Designing an antibody against 4-oxalocrotonate tautomerase

Let's begin with an arginine. It sits near the end of a helix on bacterial 4-oxalocrotonate tautomerase, our target, with acidic residues close by on either side. Facing it is our binder, an antibody Fv.

The target sequence: MPFVTLTVRKPKTAEFKDKVFAAVHAALVATGVPDTDRFQRVLELDAADFRYDSHYPDVTTTRTDDFVLIEIVWSVGRSVKVKKKLLAELMDHLRASGFDPENVMVVFKETNWENWSFAGGRILHT

The starting binder: VH: EVQLLESGGGLVQPGGSLRLSCAASGFTLSDYHMAWVRQAPGKGLEWVSLLFNSFGSTYYADSVKGRFTISRDNSKNTLFLQMNRLRVEDTAVYFCVRFHRDRGLGFELWGRGTLVTVSS VL: DIQMTQSPSTLSASVGDRVTMTCRASQTVGKYLAWYQQKPGKAPKLLIYQTSKLESGIPSRFSGSGSGTEFTLTISSLQPDDVATYYCQQAYRGFTFGLGTKVEIK

Folding the sequences together gives this model.
Amino acid sequence: MPFVTLTVRKPKTAEFKDKVFAAVHAALVATGVPDTDRFQRVLELDAADFRYDSHYPDVTTTRTDDFVLIEIVWSVGRSVKVKKKLLAELMDHLRASGFDPENVMVVFKETNWENWSFAGGRILHT
Amino acid sequence: EVQLLESGGGLVQPGGSLRLSCAASGFTLSDYHMAWVRQAPGKGLEWVSLLFNSFGSTYYADSVKGRFTISRDNSKNTLFLQMNRLRVEDTAVYFCVRFHRDRGLGFELWGRGTLVTVSS
Amino acid sequence: DIQMTQSPSTLSASVGDRVTMTCRASQTVGKYLAWYQQKPGKAPKLLIYQTSKLESGIPSRFSGSGSGTEFTLTISSLQPDDVATYYCQQAYRGFTFGLGTKVEIK
């Protein structure tokens, strides 16, 4: 079950945010996540509170105010091949929606299934 | 015999509606990304709408957003474009196209096109 | 939006000539550039994808090159069957076509 956080600078339109949310979800589904497994949030910050380098390490364009940080928390066990597939699908969807892929940073955060409680203090695999 | 065949074009008044169909043969439509591209008479090409294969995510050009809806029916192997509140500037030949990452999102297969004329 | 500028708008050449046409993007499109051939009354046909990769069934006299913002389609030896309009298209950020280069035989 992936949990997705977007971090962006204010202001962003609903359309901007919806396109990124949809692209990330579509990419996750392409790697085998069920289409009903969707937990997403966006953090919108003032520019002074969200700082990033315009070029590090190998950006071929320039990161702009439309920069998006995507954090994906999901369970352990996915290979580098699966992560590469997700990133390729994500970039294809973002390109189709008019985003510059160089304005998008992705960080995977993995944790064991026993670290998830979705409701009621329950851990599903116990 | 991999083919795309559009239908449903015709003459319609401004403000009217029209539904285009695109029948795919020789391949499973849901295995590929699909799009509509249009060409006004004597003009260049303009991308209109996309439908991605895995989740079915849809994308629209600004000129048609809110008026056009792309969809598919996998049981009929058919792509659709519902066009509402048509304007004279929507007059064009509409092509159904197939694309995929294997061709760098290039439009690898085109239908013959169907003419939509919006005129009073 | 990324603007695609093709030049020349019209190109006249003799059979057997090497012809070259260009496509310029207003910002980088990396390698995400395709070339299409369109004959009158017909749908476009994909020639080149990812800047330089030849589509299956396309004659080897067609080649593509470039990167970033500048791209070239070359026909090494122009044939009568190559009379058409040629469009470039970027797929890096949305999908934008150039206005075309019409190729004619003298």
């Amino acid at each position: 079950m992936p949990f997705v956080t977007l971090t962006v600078r204010k202001p962003k339109t609903a359309e901007f945010k919806d396109k990124v949310f949809a692209a990330v979800h579509a990419a996750l589904v392409a790697t085998g996540v069920p289409d009903t497994d969707r937990f997403q949030r966006v953090l919108e910050l003032d520019a002074a509170d969200f700082r990033y380098d315009s070029h590090y390490p190998d950006v071929t364009t320039t990161r702009t105010d439309d920069f998006v940080l995507i954090e994906i928390v999901w369970s352990v066990g996915r290979s580098v091949k699966v992560k590469k597939k997700l990133l390729a699908e994500l970039m294809d969807h973002l390109r189709a929606s008019g985003f510059d892929p160089e304005n998008v940073m992705v960080v995977f955060k993995e944790t064991n299934w026993e670290n998830w409680s979705f409701a009621g203090g329950r851990i599903l695999h116990t | 015999e991999v083919q795309l065949l559009e239908s449903g074009g015709g003459l319609v008044q401004p403000g009217g509606s029209l539904r285009l169909s695109c029948a795919a043969s020789g391949f499973t439509l849901s295995d590929y990304h699909m799009a509509w591209v249009r060409q006004a008479p004597g003009k260049g090409l303009e991308w209109v709408s996309l439908l991605f294969n895995s989740f079915g995510s849809t994308y629209y050009a600004d000129s048609v957003k809110g008026r056009f809806t792309i969809s598919r029916d996998n049981s009929k192997n058919t792509l659709f474009l519902q066009m509402n509140r048509l304007r004279v500037e929507d007059t064009a030949v509409y092509f159904c196209v197939r694309f995929h990452r294997d061709r760098g999102l290039g439009f690898e297969l085109w239908g013959r096109g169907t003419l939509v004329t919006v005129s009073s | 939006d990324i603007q695609m500028t093709q030049s020349p708008s019209t190109l006249s050449a003799s059979v057997g000539d090497r012809v070259t046409m260009t496509c310029r993007a207003s910002q980088t499109v990396g390698k995400y550039l395709a070339w299409y051939q369109q004959k009158p009354g017909k749908a476009p046909k994909l020639l080149i994808y990812q800047t330089s990769k030849l589509e299956s069934g396309i004659p080897s006299r067609f080649s593509g090159s470039g990167s970033g913002t500048e791209f070239t389609l070359t026909i090494s030896s122009l044939q009568p069957d190559d009379v058409a309009t040629y469009y470039c298209q970027q797929a890096y950020r949305g999908f934008t076509f150039g206005l075309g280069t019409k190729v004619e035989i003298k």

Everything you'll hear about structure and binding is a prediction, made by evaluating modelled interfaces rather than by measurement.

Binder residues carry H: for the heavy chain or L: for the light chain, numbered sequentially along each. Residues without a prefix belong to the target, so our arginine is R95, and H93 is a target histidine. At the start, CDR-H2 spans two target helices, one bearing A26 and the other H93. CDR-H3 faces E89 and D92, while the light chain meets R95 and the loop from G98 to P101. Each step makes a few swaps in the running best and is compared with it.

1. Our first entry is H:F55L+H:R101S+L:Y32Q, a predicted regression from the running best. In CDR-H2, leucine keeps the phenylalanine's contacts with H25, A26 and D35 and adds V29. In CDR-H3, serine trades the arginine's salt bridges to E89 and D92 for a hydrogen bond to E89. In CDR-L1, glutamine still lies against R95 but lacks the tyrosine's hydrogen bond. Lost charge pairing is a plausible cost, though we can't separate the swaps.

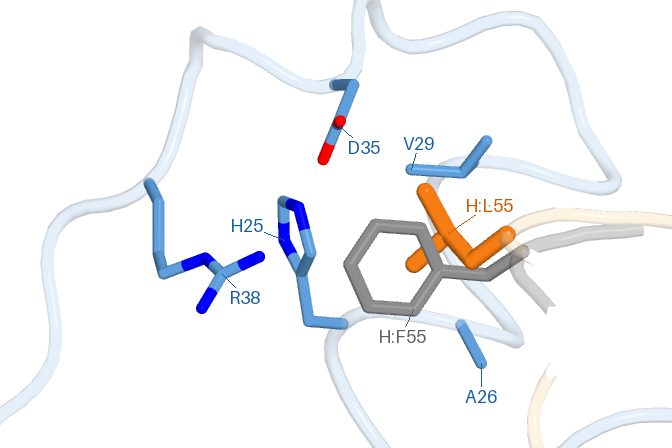
H:F55L beside target H25, A26, V29 and D35, with the old side chain gray, the new one orange and the target's residues blue. In every panel, a dashed line is a polar contact in that particular model; the text goes by what most predictions agree on, which may be fewer bonds.

2. For H:Y59I+L:R93H, predicted affinity is severely compromised. Isoleucine in CDR-H2 still touches A96 and S97, but has no hydroxyl to bond with H93. Histidine in CDR-L3 keeps the hydrogen bond to the G98 backbone, yet leaves D100 for R95. Taking an arginine away from an aspartate may add to the cost of the missing hydroxyl.

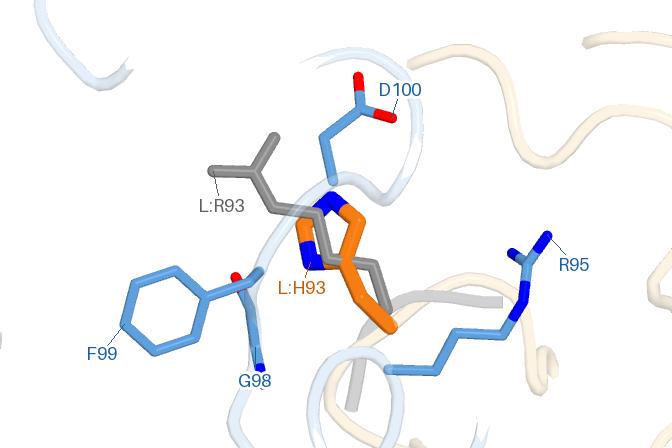
L:R93H with target R95, G98, F99 and D100.

3. Introducing H:F55L+L:Y32W increases the binder's predicted affinity, and both swaps go forward. Leucine again reaches V29. Tryptophan gives up the tyrosine's hydrogen bond but stays against R95, and a broad aromatic face generally suits arginine's flat, charged end. The leucine was also in step 1, which suggests that its companions caused that loss.

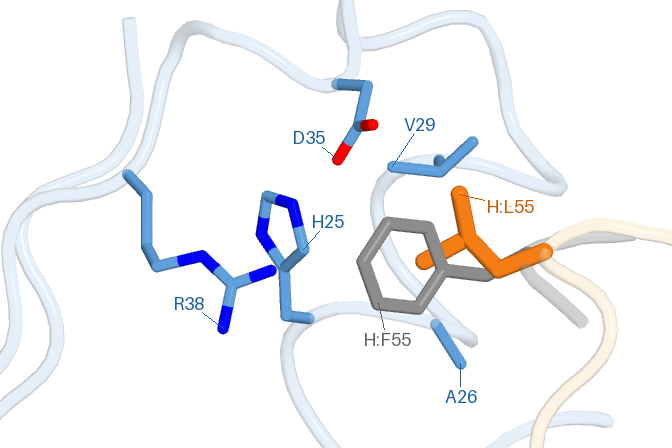
H:F55L with target H25, A26, V29 and D35.

4. The variant H:F52I+L:Y92Q shows a computed loss in affinity. In CDR-H2, phenylalanine covers D92, H93 and A96; the smaller isoleucine loses D92. In CDR-L3, glutamine keeps a hydrogen bond to D100 and forms new ones with R95, but gives up the tyrosine's packing on D100 and P101. My inference is that the added polar contacts don't repay the lost aromatic surface.

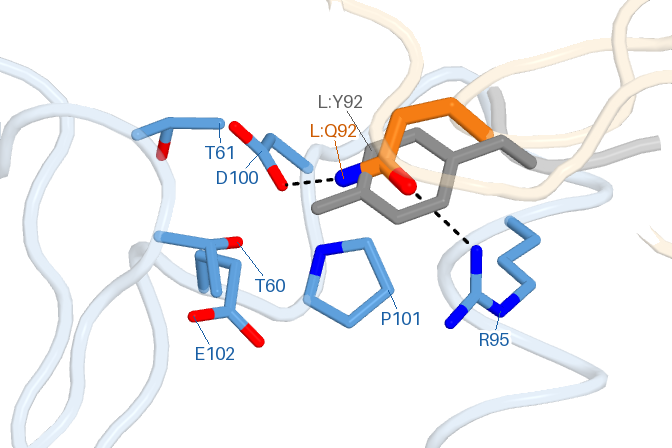
L:Y92Q with target R95, D100 and P101.

5. Next comes H:R101K+L:Y92F, a large predicted regression. In the running best, H:R101 rests on A88 and pairs with D92, despite the like charge of R95 nearby. Lysine keeps the charge but finds no stable contact, perhaps for want of arginine's reach and forked end. Phenylalanine preserves the packing on D100 and P101 but cannot hydrogen-bond to D100. Notice that both swaps look conservative, and each removes a specific polar interaction.

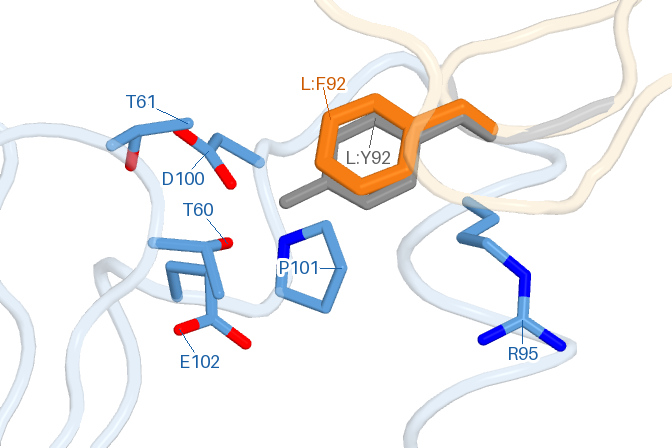
L:Y92F with target D100 and P101.

6. With H:S54V+H:L55R, modelled affinity is compromised. Valine settles against V29 and A30, where serine only grazes the helix. Arginine gains a salt bridge to D35, but loses the leucine's contact with V29 and brings positive charge close to R38. That neighbour may cancel the benefit, so look around an acid before you aim a charge at it.

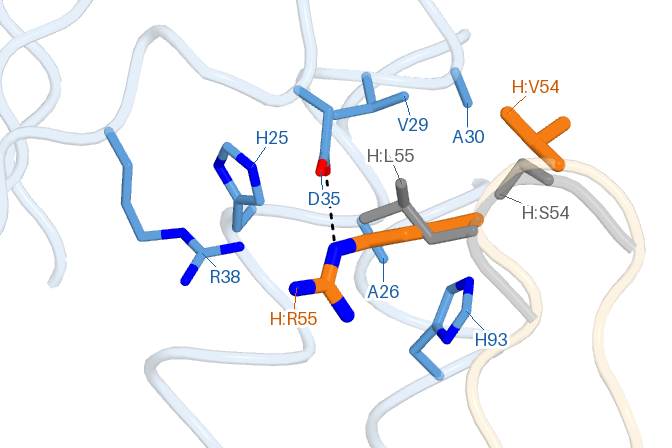
H:L55R+H:S54V with target H25, A26, V29, A30, D35 and R38.

7. Introducing H:S57Q+H:L105V sharply decreases predicted affinity. In CDR-H2, glutamine leans on H93, which serine hardly reaches. In CDR-H3, shortening leucine to valine removes its contact with D92, and H:R101 also lets go of A88 and D92. CDR-H3 thus loses its hold on this helix, which seems the likelier cause.

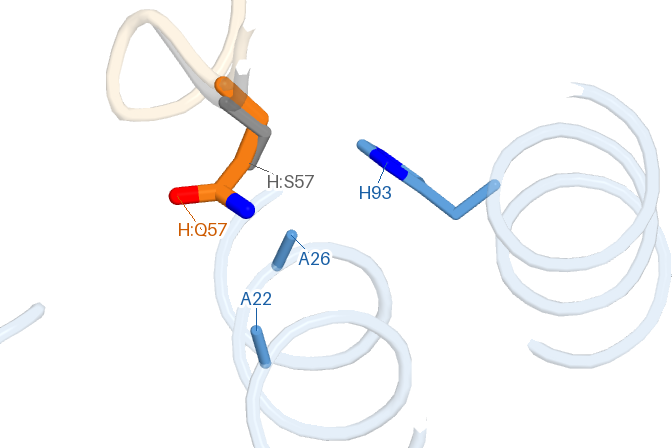
H:S57Q with target A22, A26 and H93.

8. The variant L:A91V+L:Y92G+L:F95L, all in CDR-L3, gives a predicted loss in affinity. The valine's backbone gains a hydrogen bond to R95. Glycine, however, gives up the tyrosine's bond to D100 and its packing on D100 and P101, and leucine loses the phenylalanine's contact with A96. L:R93 also releases the G98 backbone. Removing two rings probably leaves this loop fitting too loosely.

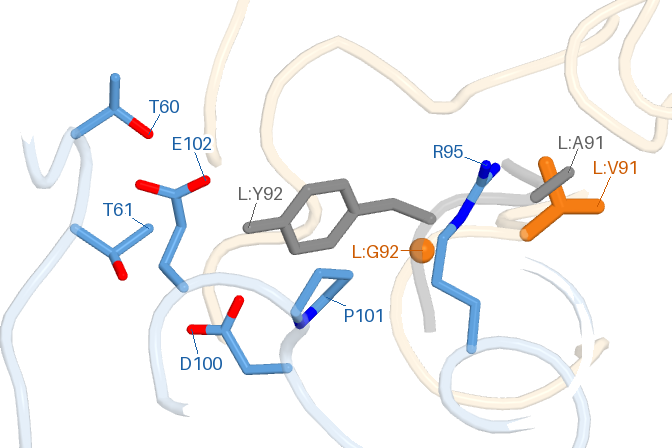
L:Y92G+L:A91V with target R95, D100 and P101.

9. Our next entry, H:R101W+L:F95Y, is modelled to fall far behind the running best. Tryptophan lies along K85, A88 and E89, but cannot make the salt bridge to D92. Tyrosine stays on A96 and adds a hydrogen bond to its backbone. Elsewhere, framework residue H:K65 loses its salt bridge to E15. Bulk appears to be a poor substitute for charge here, though the tyrosine may share the blame.

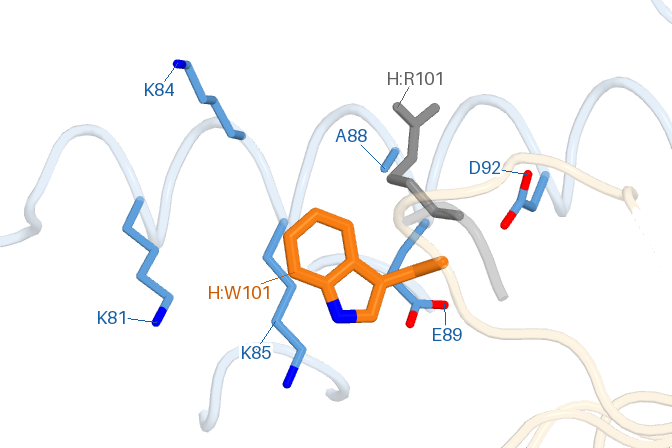
H:R101W with target K85, A88, E89 and D92, the old binder laid onto the new pose.

10. For H:Y59F+L:G94L, computed affinity is compromised. Phenylalanine stays on A96 and S97 but loses both the hydrogen bond and the packing with H93. Leucine in CDR-L3 keeps the glycine's backbone-to-backbone bond with R95 and adds contact with G98. As in step 2, the missing tyrosine hydroxyl is a natural suspect.

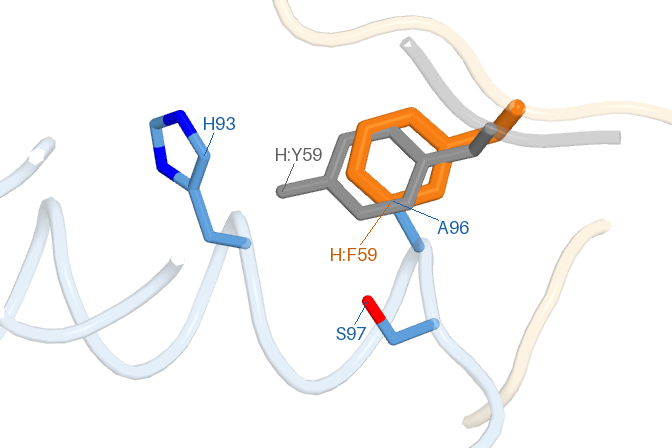
H:Y59F with target H93, A96 and S97.

11. Introducing H:S54T+H:R101S+L:Y92H lowers predicted affinity. Threonine gains contact with V29 and A30, but serine only brushes E89 and D92, with no salt bridge. Histidine keeps the bond to D100 and the contact with P101, while no longer packing on D100. L:R93 loses its packing on G98 and F99, and H:K65 its pairing with E15. These losses probably outweigh whatever threonine adds.

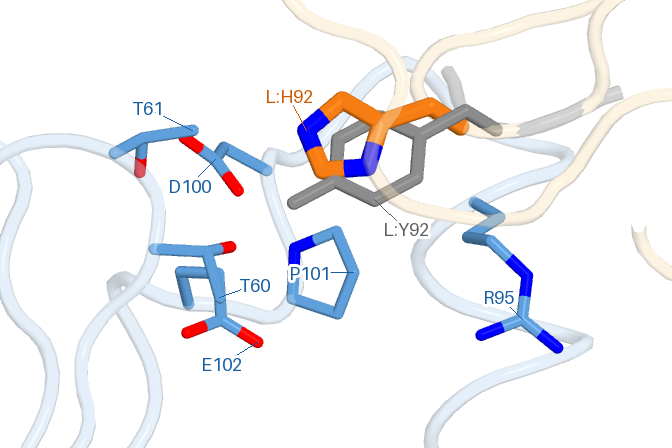
L:Y92H with target R95, D100 and P101.

12. The variant H:S57I+L:G94L brings a predicted gain in affinity and becomes the running best. Isoleucine reaches A22 and H93, spanning the two helices where serine made little contact. Leucine keeps the backbone bond to R95 and lies against S97 and G98, and the L:A91 backbone now bonds to R95 too. Both swaps seem to fill spare room with nonpolar surface. Since step 10 had this same leucine, H:Y59F looks more likely to have been the trouble there.

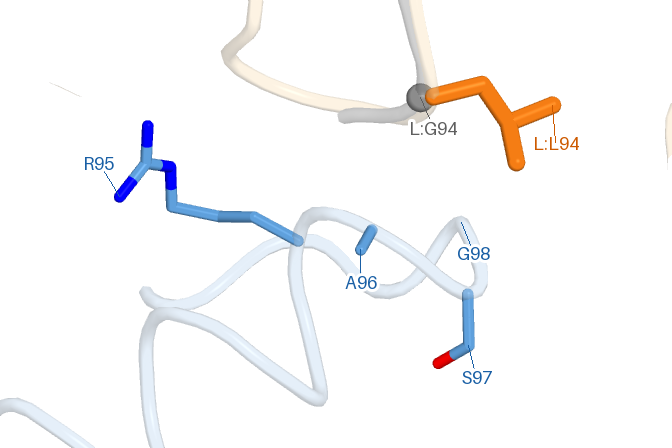
L:G94L with target R95, A96, S97 and G98.

13. The next entry is H:F52V+H:I57Y, a large predicted regression. The variant has no reliable modelled pose, so I can't tell you its new contacts. We remove a ring that covered D92, H93 and A96, and put another where isoleucine fitted against A22 and H93. A gap beside a crowded spot is conceivable, but that is conjecture.

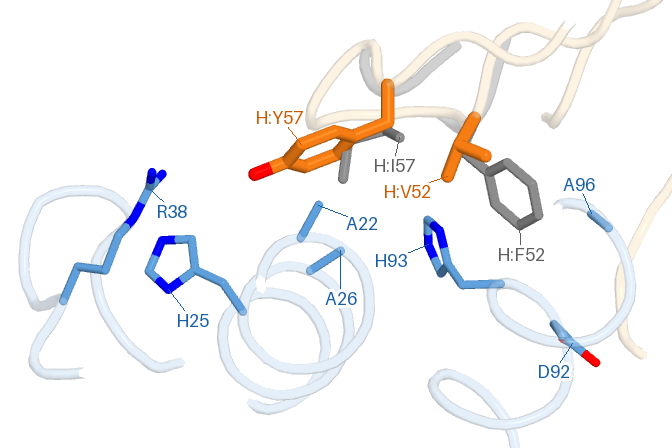
H:I57Y+H:F52V with target A22, D92, H93 and A96, the variant laid onto the earlier design's pose.

14. With H:S54T+H:H100S+L:A91S, predicted affinity is improved, and we keep all three swaps. Threonine packs against A26, V29 and A30, where serine only skimmed A26; its extra methyl should suit that nonpolar patch. L:S91 retains the backbone bond to R95 and adds one from its hydroxyl, while H:L105 now touches R95 as well. Neither H:H100 nor its replacement holds a contact with the target, so contacts don't explain that swap's role. Unlike step 11, the threonine here comes with H:R101 and L:Y92 intact.

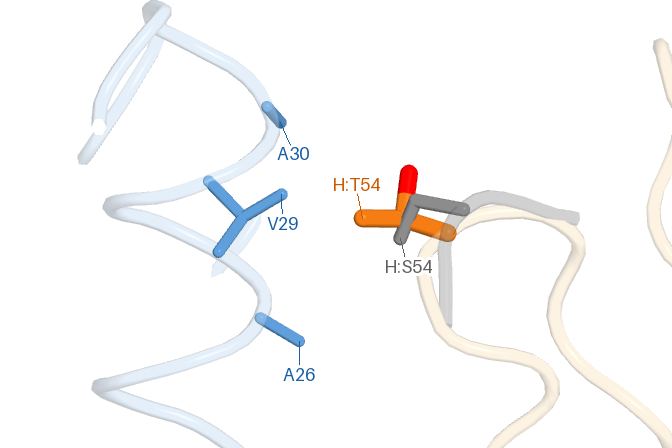
H:S54T with target A26, V29 and A30.

15. Introducing H:R101S+L:W32R+L:L94G decreases predicted affinity. Serine gives up salt bridges to E89 and D92. The new light-chain arginine pairs with D92 instead, but sets its charge beside R95. Glycine keeps its backbone bond while losing the packing on S97 and G98, and both L:S91 and H:G104 lose their bonds to R95. Supplying the charge from this side apparently fails to make up for all that.

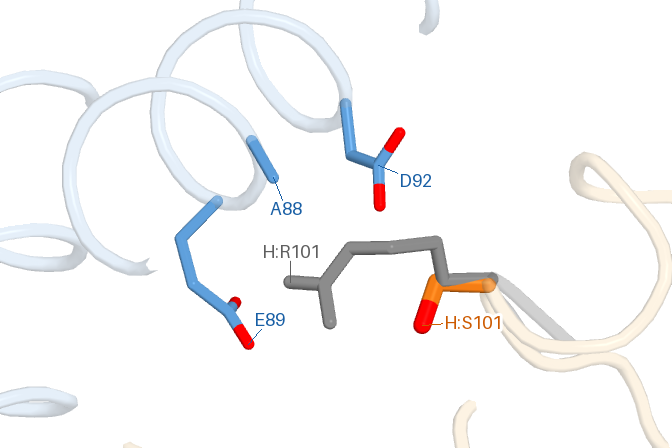
H:R101S with target A88, E89 and D92.

So the overall best is the design from step 14, which carries H:S54T+H:F55L+H:S57I+H:H100S+L:Y32W+L:A91S+L:G94L. It is predicted to bind far better than the start, and its interface is modelled with confidence.

The final binder: VH: EVQLLESGGGLVQPGGSLRLSCAASGFTLSDYHMAWVRQAPGKGLEWVSLLFNTLGITYYADSVKGRFTISRDNSKNTLFLQMNRLRVEDTAVYFCVRFSRDRGLGFELWGRGTLVTVSS VL: DIQMTQSPSTLSASVGDRVTMTCRASQTVGKWLAWYQQKPGKAPKLLIYQTSKLESGIPSRFSGSGSGTEFTLTISSLQPDDVATYYCQQSYRLFTFGLGTKVEIK

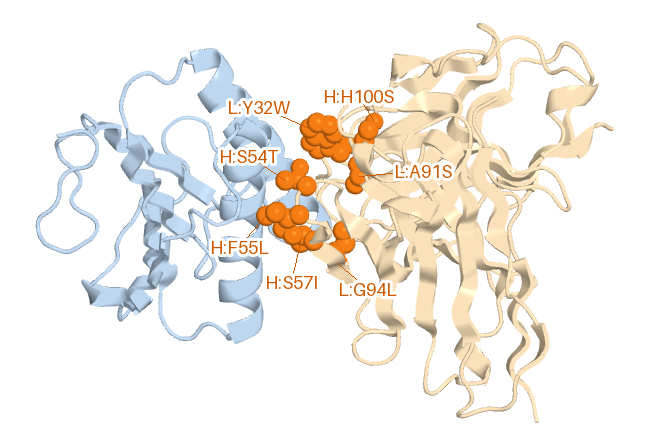
The whole final complex, with the target pale blue, the binder pale orange and the side chains that differ from the start as orange spheres.

What does this target want? Because swaps always came in groups, each preference is an inference. Around R95, the predictions favor neutral partners: an aromatic face at L:32, a small hydroxyl at L:91, and backbone hydrogen bonds from CDR-L3 and H:G104. For E89 and D92, they favor arginine at H:101, with leucine at H:105 against D92 and R95. Every variant replacing that arginine fared worse.

They also favor tyrosines that both pack and hydrogen-bond, at H:59 for H93 and at L:92 for D100 and P101. Phenylalanines at H:52 and L:95 cover A96, and arginine at L:93 follows the loop from G98 to D100. Where there is room, modest, largely nonpolar side chains are preferred: threonine at H:54 and leucine at H:55 around A26 and V29, isoleucine at H:57 between A22 and H93, and leucine at L:94 over S97 and G98.

Finally, the predictions argue against shrinking those aromatic side chains, stripping the tyrosine hydroxyls, or buying a salt bridge by placing new positive charge beside R38 or R95.